Biochemist: How does a small protein grip a surface where greasy side chains and exposed backbone lie among charged groups? The target is an MBL fold metallo-hydrolase from Devosia, possibly one domain of it: MKFTWFGGTTIRIHIGGRILVADPAGVSGVDPEELVSGADATFALDGSLPEIDPVLWQPGRPGSMLDEDVLGEVTTHGLEGGALIAAVGEAPLLLLSQSVPKAGRWARDSVLVVFGDHGDQLAAQALERFGPRLIAVAGPDAVVERTFAAQRDRLDGTALVALEAGMALEV

The starting design is a 72-residue minibinder: SKEERRRRQLERVKMIAELFEYLKEQGLVESVNPKYDEEDLSQSELSVRVIDPDGSILPIRLRFRPNDSREQ

The predicted pose of the binder on its target:
Amino acid sequence: MKFTWFGGTTIRIHIGGRILVADPAGVSGVDPEELVSGADATFALDGSLPEIDPVLWQPGRPGSMLDEDVLGEVTTHGLEGGALIAAVGEAPLLLLSQSVPKAGRWARDSVLVVFGDHGDQLAAQALERFGPRLIAVAGPDAVVERTFAAQRDRLDGTALVALEAGMALEV
Amino acid sequence: SKEERRRRQLERVKMIAELFEYLKEQGLVESVNPKYDEEDLSQSELSVRVIDPDGSILPIRLRFRPNDSREQ
């Protein structure tokens, strides 16, 4: 998967052969029409997505005929405090801005993006609660500094990355 | 200023690279391959190969000016 952060909660995502854009109008200085160019879907990180229970949810199995989504097998689920983006054959993508949910065992294989002024607290909770495969901090310099200072000597199997606006991460 | 912002962006990538070099010393990262271009950030890249607990490799790439790639 690949994603580019543009500031705030605005992110362009390549996953499962699809392109998704969260909050395309959420930042100044970037044309929303350019952001959504070539995208298969857009969504908002405002709590309006249909929620799932992240403890009960399970990733789709490769080659399953019981897939949830015909449109390239990419699904977007609401969570308390964020969203889950899922595609068969890709790690689950967690987008969190307000809180870290309880989650099933699948969350240990997830890629996590934390947004906002409290992203360091979200990262610490995610590390304690399930230890994702990777955490990308998409927030202000102060949040990045606090996150790295708190976690750099405590990481065990989780990669820690910071993003700058306009920076892409390919996993 | 634009120059100050570019220097700060490059410093942020170098800070991330230093974290991965520390993790490589701990046996948690296989390789760290930075490419820095102070005059054109779009030519700057950080490639890292992280070792998962089961011994598998997680390739990570950080770039400015991302390309619209169809490969997964």
């Amino acid at each position: 998967m690949k994603f580019t952060w543009f500031g705030g909660t605005t992110i362009r995502i390549h996953i499962g052969g699809r392109i998704l854009v969260a909050d395309p109008a959420g930042v100044s200085g970037v044309d929303p029409e350019e952001l959504v160019s070539g995208a298969d879907a857009t969504f908002a990180l405002d709590g309006s997505l249909p929620e799932i229970d992240p403890v009960l949810w399970q990733p789709g199995r490769p080659g399953s005929m019981l897939d949830e989504d015909v449109l390239g097998e990419v699904t977007t689920h609401g969570l308390e405090g964020g969203a889950l983006i899922a595609a068969v054959g890709e790690a689950p993508l967690l987008l969190l801005s307000q809180s870290v949910p309880k989650a099933g065992r699948w969350a240990r294989d997830s890629v996590l993006v934390v947004f906002g002024d409290h992203g360091d607290q979200l990262a610490a909770q995610a590390l304690e609660r399930f230890g994702p495969r990777l955490i990308a901090v998409a927030g202000p310099d102060a949040v990045v500094e606090r996150t790295f200072a708190a976690q750099r000597d405590r990481l065990d199997g989780t990669a820690l990355v910071a993003l700058e606006a306009g920076m892409a991460l390919e996993v | 200023s634009k120059e100050e912002r570019r220097r700060r962006q490059l410093e942020r990538v170098k800070m991330i690279a230093e974290l991965f070099e520390y993790l490589k010393e701990q046996g948690l990262v296989e390789s760290v391959n930075p490419k820095y271009d102070e005059e054109d950030l779009s030519q700057s890249e950080l490639s890292v190969r992280v070792i998962d607990p089961d011994g598998s490799i997680l390739p990570i790439r950080l770039r400015f000016r991302p390309n619209d790639s169809r490969e997964q």

Structural biologist: It lays its first helix across the site and pairs its third strand with a target strand. All structures and binding outcomes here are computed predictions, not measurements.

Biochemist: Binder Pro59, in the third strand, grazes target Glu170 and Val171. If Pro59→Ile were built, would it beat the starting design, our reference?

Structural biologist: Probably not; it is predicted to fall far short. No reliable bound arrangement emerges, so contacts cannot explain the loss. Proline may hold the strand in a useful shape.

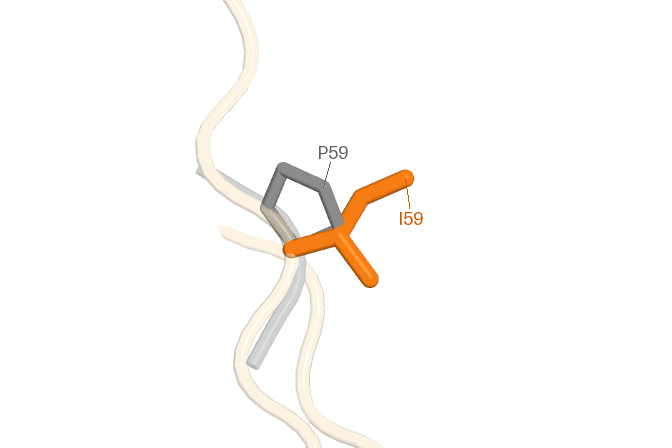
Pro59→Ile is overlaid on the earlier pose, with the old side chain gray and the new orange; target residues, otherwise blue, are too distant to appear. These views use one predicted model apiece and draw its polar contacts as dashes; some don't hold up in repeat predictions, and the text doesn't count them.

Biochemist: Binder Glu21, in the first helix, has no lasting target contact. Does Glu21→Arg improve or worsen binding?

Structural biologist: It greatly worsens predicted binding, leaving the binder's placement uncertain. Reversing the charge might disturb the binder itself, but the contacts offer no explanation.

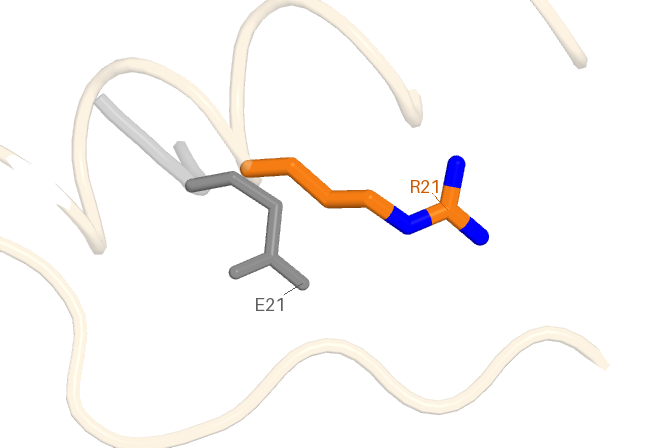
Glu21→Arg is shown with no target residue near enough to draw.

Biochemist: Binder Phe64, in the third strand, rests against target Met167. Say whether Phe64→Pro hurts or helps.

Structural biologist: It helps in the prediction and becomes the reference. Proline only brushes target Gly166 and Met167, but binder Arg8 gains contact with target Glu164, and binder Gln9 and Arg12 with Met167. Removing the bulky ring may let the helix settle closer.

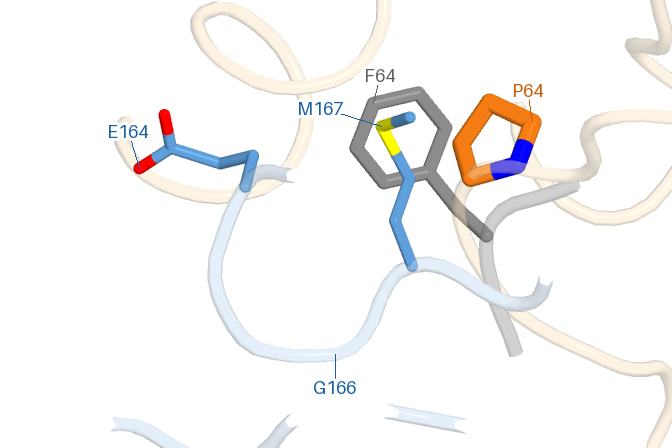
Phe64→Pro is shown with target Glu164, Gly166 and Met167.

Biochemist: Met15, on the binder's helix, lies against target Val144 and Phe148. What does Met15→Ile do to the interaction?

Structural biologist: It loosens the modelled interaction. Isoleucine loses Val144 and scarcely reaches Phe148, probably because it is shorter and branched.

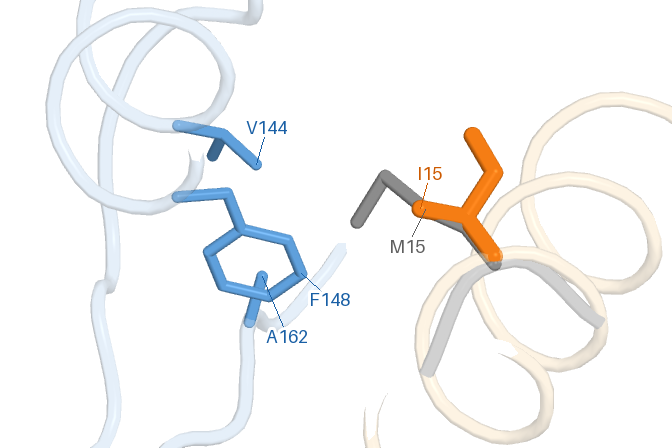
Met15→Ile is shown with target Val144, Phe148 and Ala162.

Biochemist: Take Met15→Ala together with Glu71→Tyr, at a binder loop position with no regular target partner. Would that variant beat the reference?

Structural biologist: Probably not; weaker binding is expected. Tyr71 meets target Phe6, Arg12, Glu34 and Leu35, while Ala15 loses methionine's contacts. That loss may outweigh the gain, though the two effects are not separated.

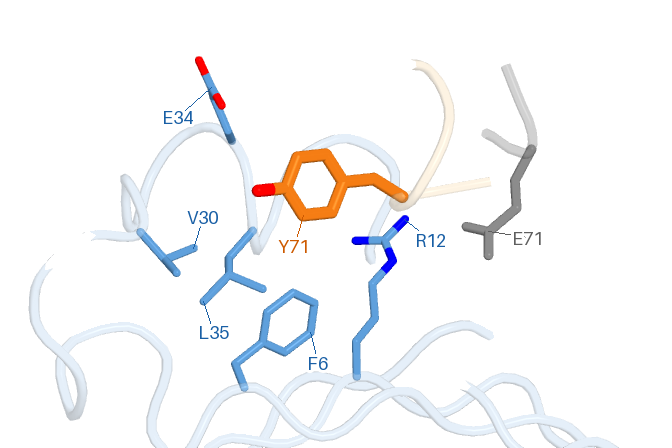
Glu71→Tyr is shown with target Phe6, Arg12, Glu34 and Leu35, with the old binder overlaid on the new pose.

Biochemist: Can you tell me whether Met15→Leu, beside the same target Val144 and Phe148, improves or worsens binding?

Structural biologist: It worsens predicted binding. Leucine holds neither contact, and binder Leu62 loses target Val161. All three replacements suggest that this patch needs methionine's long, flexible reach, so Met15 stays.

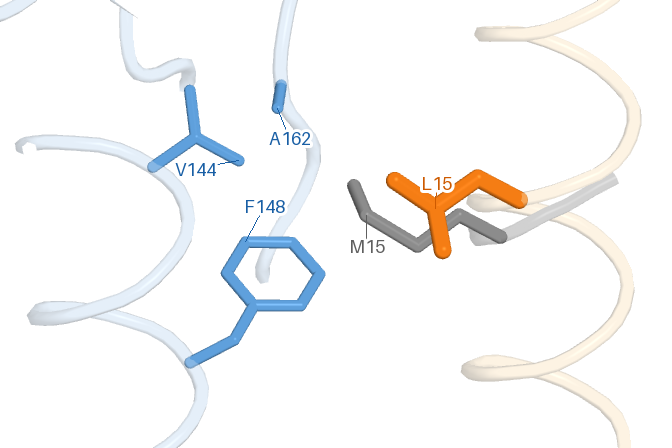
Met15→Leu is shown with target Val144, Phe148 and Ala162.

Biochemist: Binder Leu62, in the third strand, nestles among target Val161, Met167 and Leu169. Does Leu62→Asn hurt or help?

Structural biologist: It is predicted to hurt badly. There is no dependable pose to inspect, but burying a polar amide among those nonpolar side chains is probably costly.

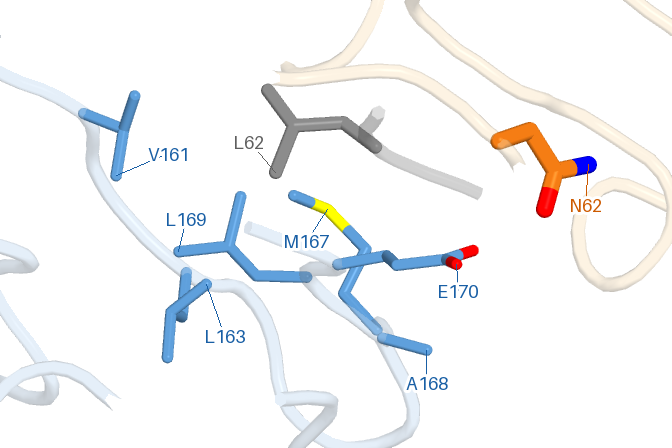
Leu62→Asn is overlaid on the earlier pose beside target Val161, Met167 and Leu169.

Biochemist: Tyr22, on the binder's helix, leans on target Arg152 and hydrogen-bonds to Asp153. Say what Tyr22→Asn does to the interaction.

Structural biologist: It loosens the computed interaction. Asparagine appears too short for either partner. Binder Met15, Leu19 and Phe20 also lose target Val144, Leu160 and Ala159, respectively, suggesting that tyrosine helps seat the helix.

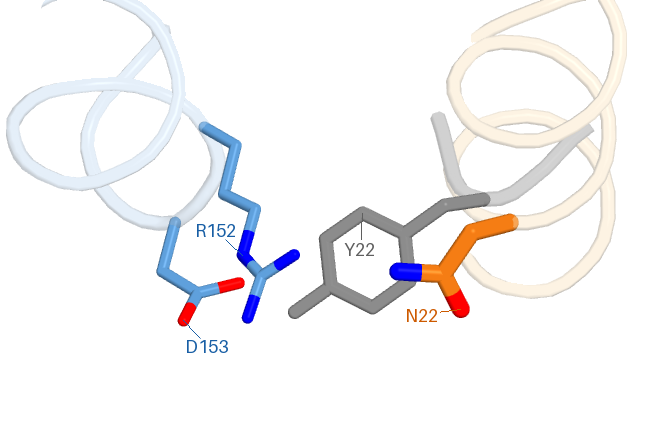
Tyr22→Asn is shown with target Arg152 and Asp153.

Biochemist: Binder Arg65, in the loop after the third strand, just skims target Gly166. Would Arg65→Asp outdo the reference?

Structural biologist: Most likely, yes; predicted binding improves, and Asp65 joins Pro64 in the reference. It hydrogen-bonds to target Thr4, touches Ala168 and pairs backbones with Gly166. Binder Arg70 also gains target Val30. The short side chain may anchor the loop, outweighing the contacts that binder Arg12 and Leu62 lose with target Leu163 and Val161.

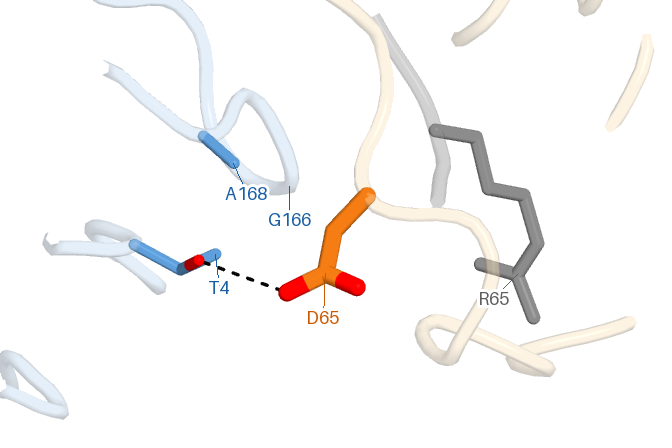
Arg65→Asp is shown with target Thr4, Gly166 and Ala168.

Biochemist: Binder Ile60, in the third strand, touches target Leu134. Does Ile60→Met, combined with Tyr22→Asn, improve or worsen binding?

Structural biologist: The pair worsens it in the prediction. Met60 shifts to target Val161 and Leu169, Asn22 again loses tyrosine's partners, and binder Leu23 leaves target Leu155. Losing tyrosine plausibly explains this, while methionine's own effect is unknown.

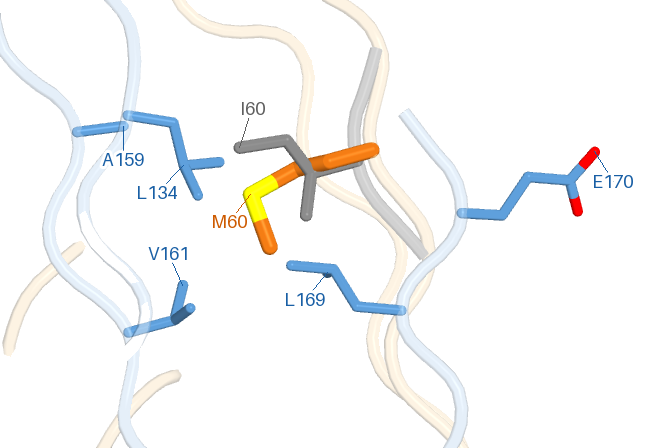
Ile60→Met is shown with target Leu134, Val161 and Leu169.

Biochemist: Val13, on the binder's helix, has only slight contact with target Met167. Say whether Val13→Trp hurts or helps.

Structural biologist: It hurts modelled binding. Tryptophan presses against Met167, binder Arg12 gains hydrogen bonds to the backbone of target Gly139 and Leu163, and binder Ile60 reaches target Leu169. However, binder Arg8 loses target Asp141 and Glu164, and binder Gln9 loses Met167. The large ring may displace that end of the helix.

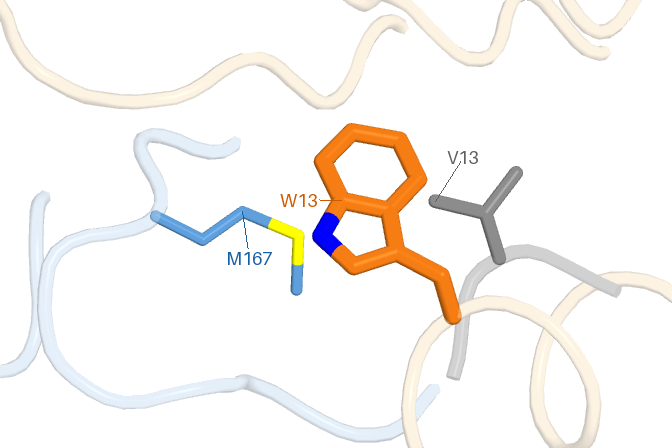
Val13→Trp is shown with target Met167.

Biochemist: Binder Arg5, early in that helix, grazes target Ala165. What does Arg5→Val do?

Structural biologist: Nothing notable; the predicted interaction holds, and the reference keeps Arg5. Valine finds no steady partner, and contacts elsewhere are both gained and lost. The position seems peripheral.

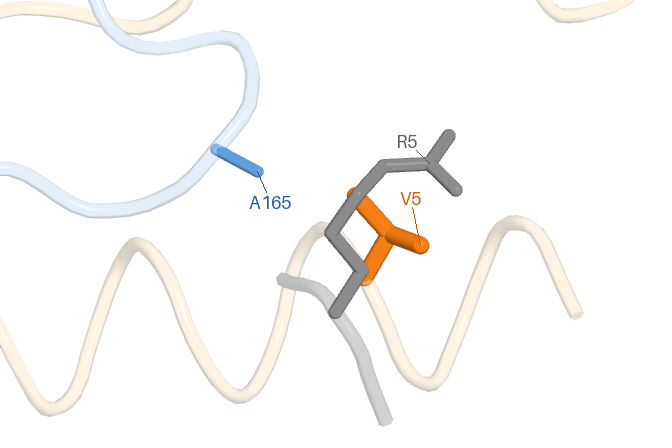
Arg5→Val is shown with target Ala165.

Biochemist: The binder's helical Arg12 forms salt bridges with target Asp141 and Glu164 and touches Val144, Ala162 and Met167. Binder Pro64 brushes target Gly166 and Met167. Would Arg12→Glu with Pro64→Val beat the reference?

Structural biologist: Probably not; it is expected to bind far more weakly. Glu12 hydrogen-bonds to the backbone of target Leu163 and Glu164 but puts negative charge beside both acids. Val64 makes no lasting contact, and binder Asp65 loses its hydrogen bond to target Thr4. Repulsion is a likely cause, though neither substitution is isolated.

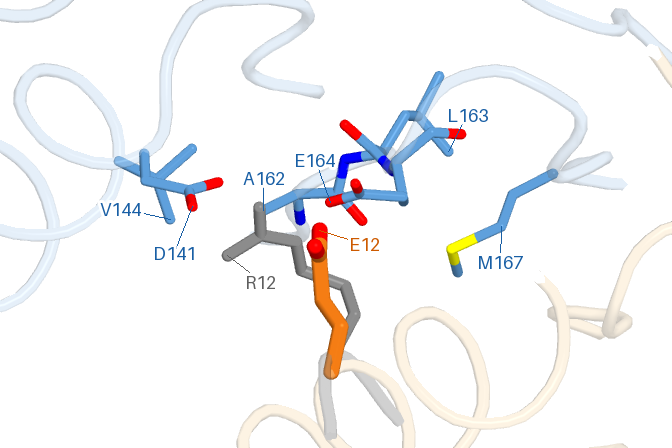
Binder Arg12→Glu is shown with target Asp141, Leu163 and Glu164.

Biochemist: Ile16, on the binder's helix, contacts target Phe148, Val161 and Ala162, while Arg70, in its loop, touches target Val30. Do Ile16→Asn and Arg70→Ile together improve or worsen binding?

Structural biologist: They improve predicted binding, and both enter the reference. Asn16 hydrogen-bonds to the backbone of target Ala162, Ile70 lies against target Phe6 and Ala165, and binder Arg12 regains its bond to target Leu163. Satisfying a backbone group and covering a nonpolar patch could each offset the packing lost along the helix, so neither gets sole credit.

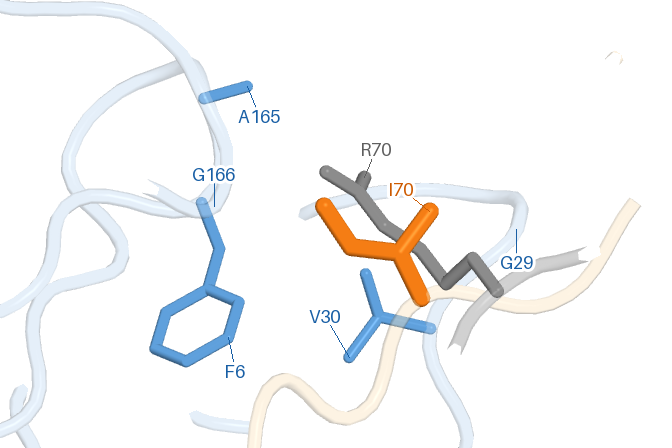
Arg70→Ile is shown with target Phe6, Val30 and Ala165.

Biochemist: Binder Asp52, in the second strand, forms a salt bridge with target Arg133. Does Asp52→Gln hurt or help?

Structural biologist: Neither; computed binding is about even, so Asp52 stays. Glutamine lies against Arg133 and hydrogen-bonds to it, which apparently makes up for the charge pair.

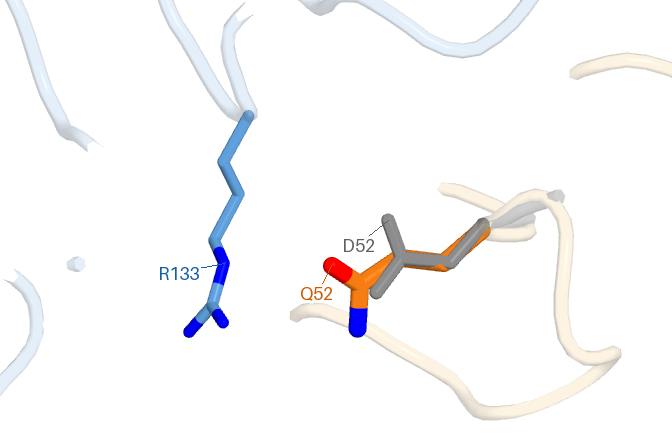
Asp52→Gln is shown with target Arg133.

Biochemist: Which design comes out best overall?

Structural biologist: The one carrying Ile16→Asn, Phe64→Pro, Arg65→Asp and Arg70→Ile. It has a confidently modelled interface and is predicted to bind far better than the start: SKEERRRRQLERVKMNAELFEYLKEQGLVESVNPKYDEEDLSQSELSVRVIDPDGSILPIRLRPDPNDSIEQ

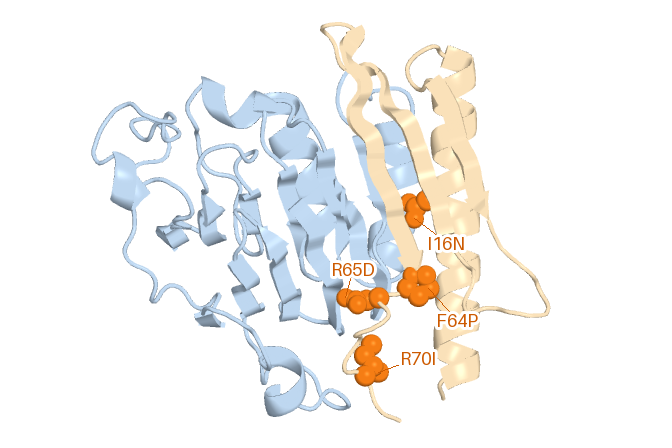
The final complex shows the target in pale blue and the binder in pale orange, with side chains that differ from the start as orange spheres.

Biochemist: So what does this target want from a binder?

Structural biologist: On the binder's helix, the predictions favor arginines at 8 and 12 facing target Asp141 and Glu164, a long, flexible methionine at 15 against target Val144 and Phe148, and tyrosine at 22 reaching target Arg152 and Asp153.

Along the binder's third strand, they favor backbone pairing from 61 and 63 to target Glu170 and Ala168, a nonpolar leucine at 62, and prolines at 59 and 64. In the loop, they favor aspartate at 65 bonding to target Thr4, and a nonpolar isoleucine at 70 in combination with a hydrogen-bonding asparagine at helix position 16. Binder positions 5 and 52 look more tolerant.

They disfavor shorter side chains at binder positions 15 and 22, a polar one at 62, bulky rings at 13 and 64, and charge reversal at 21 and probably at 12.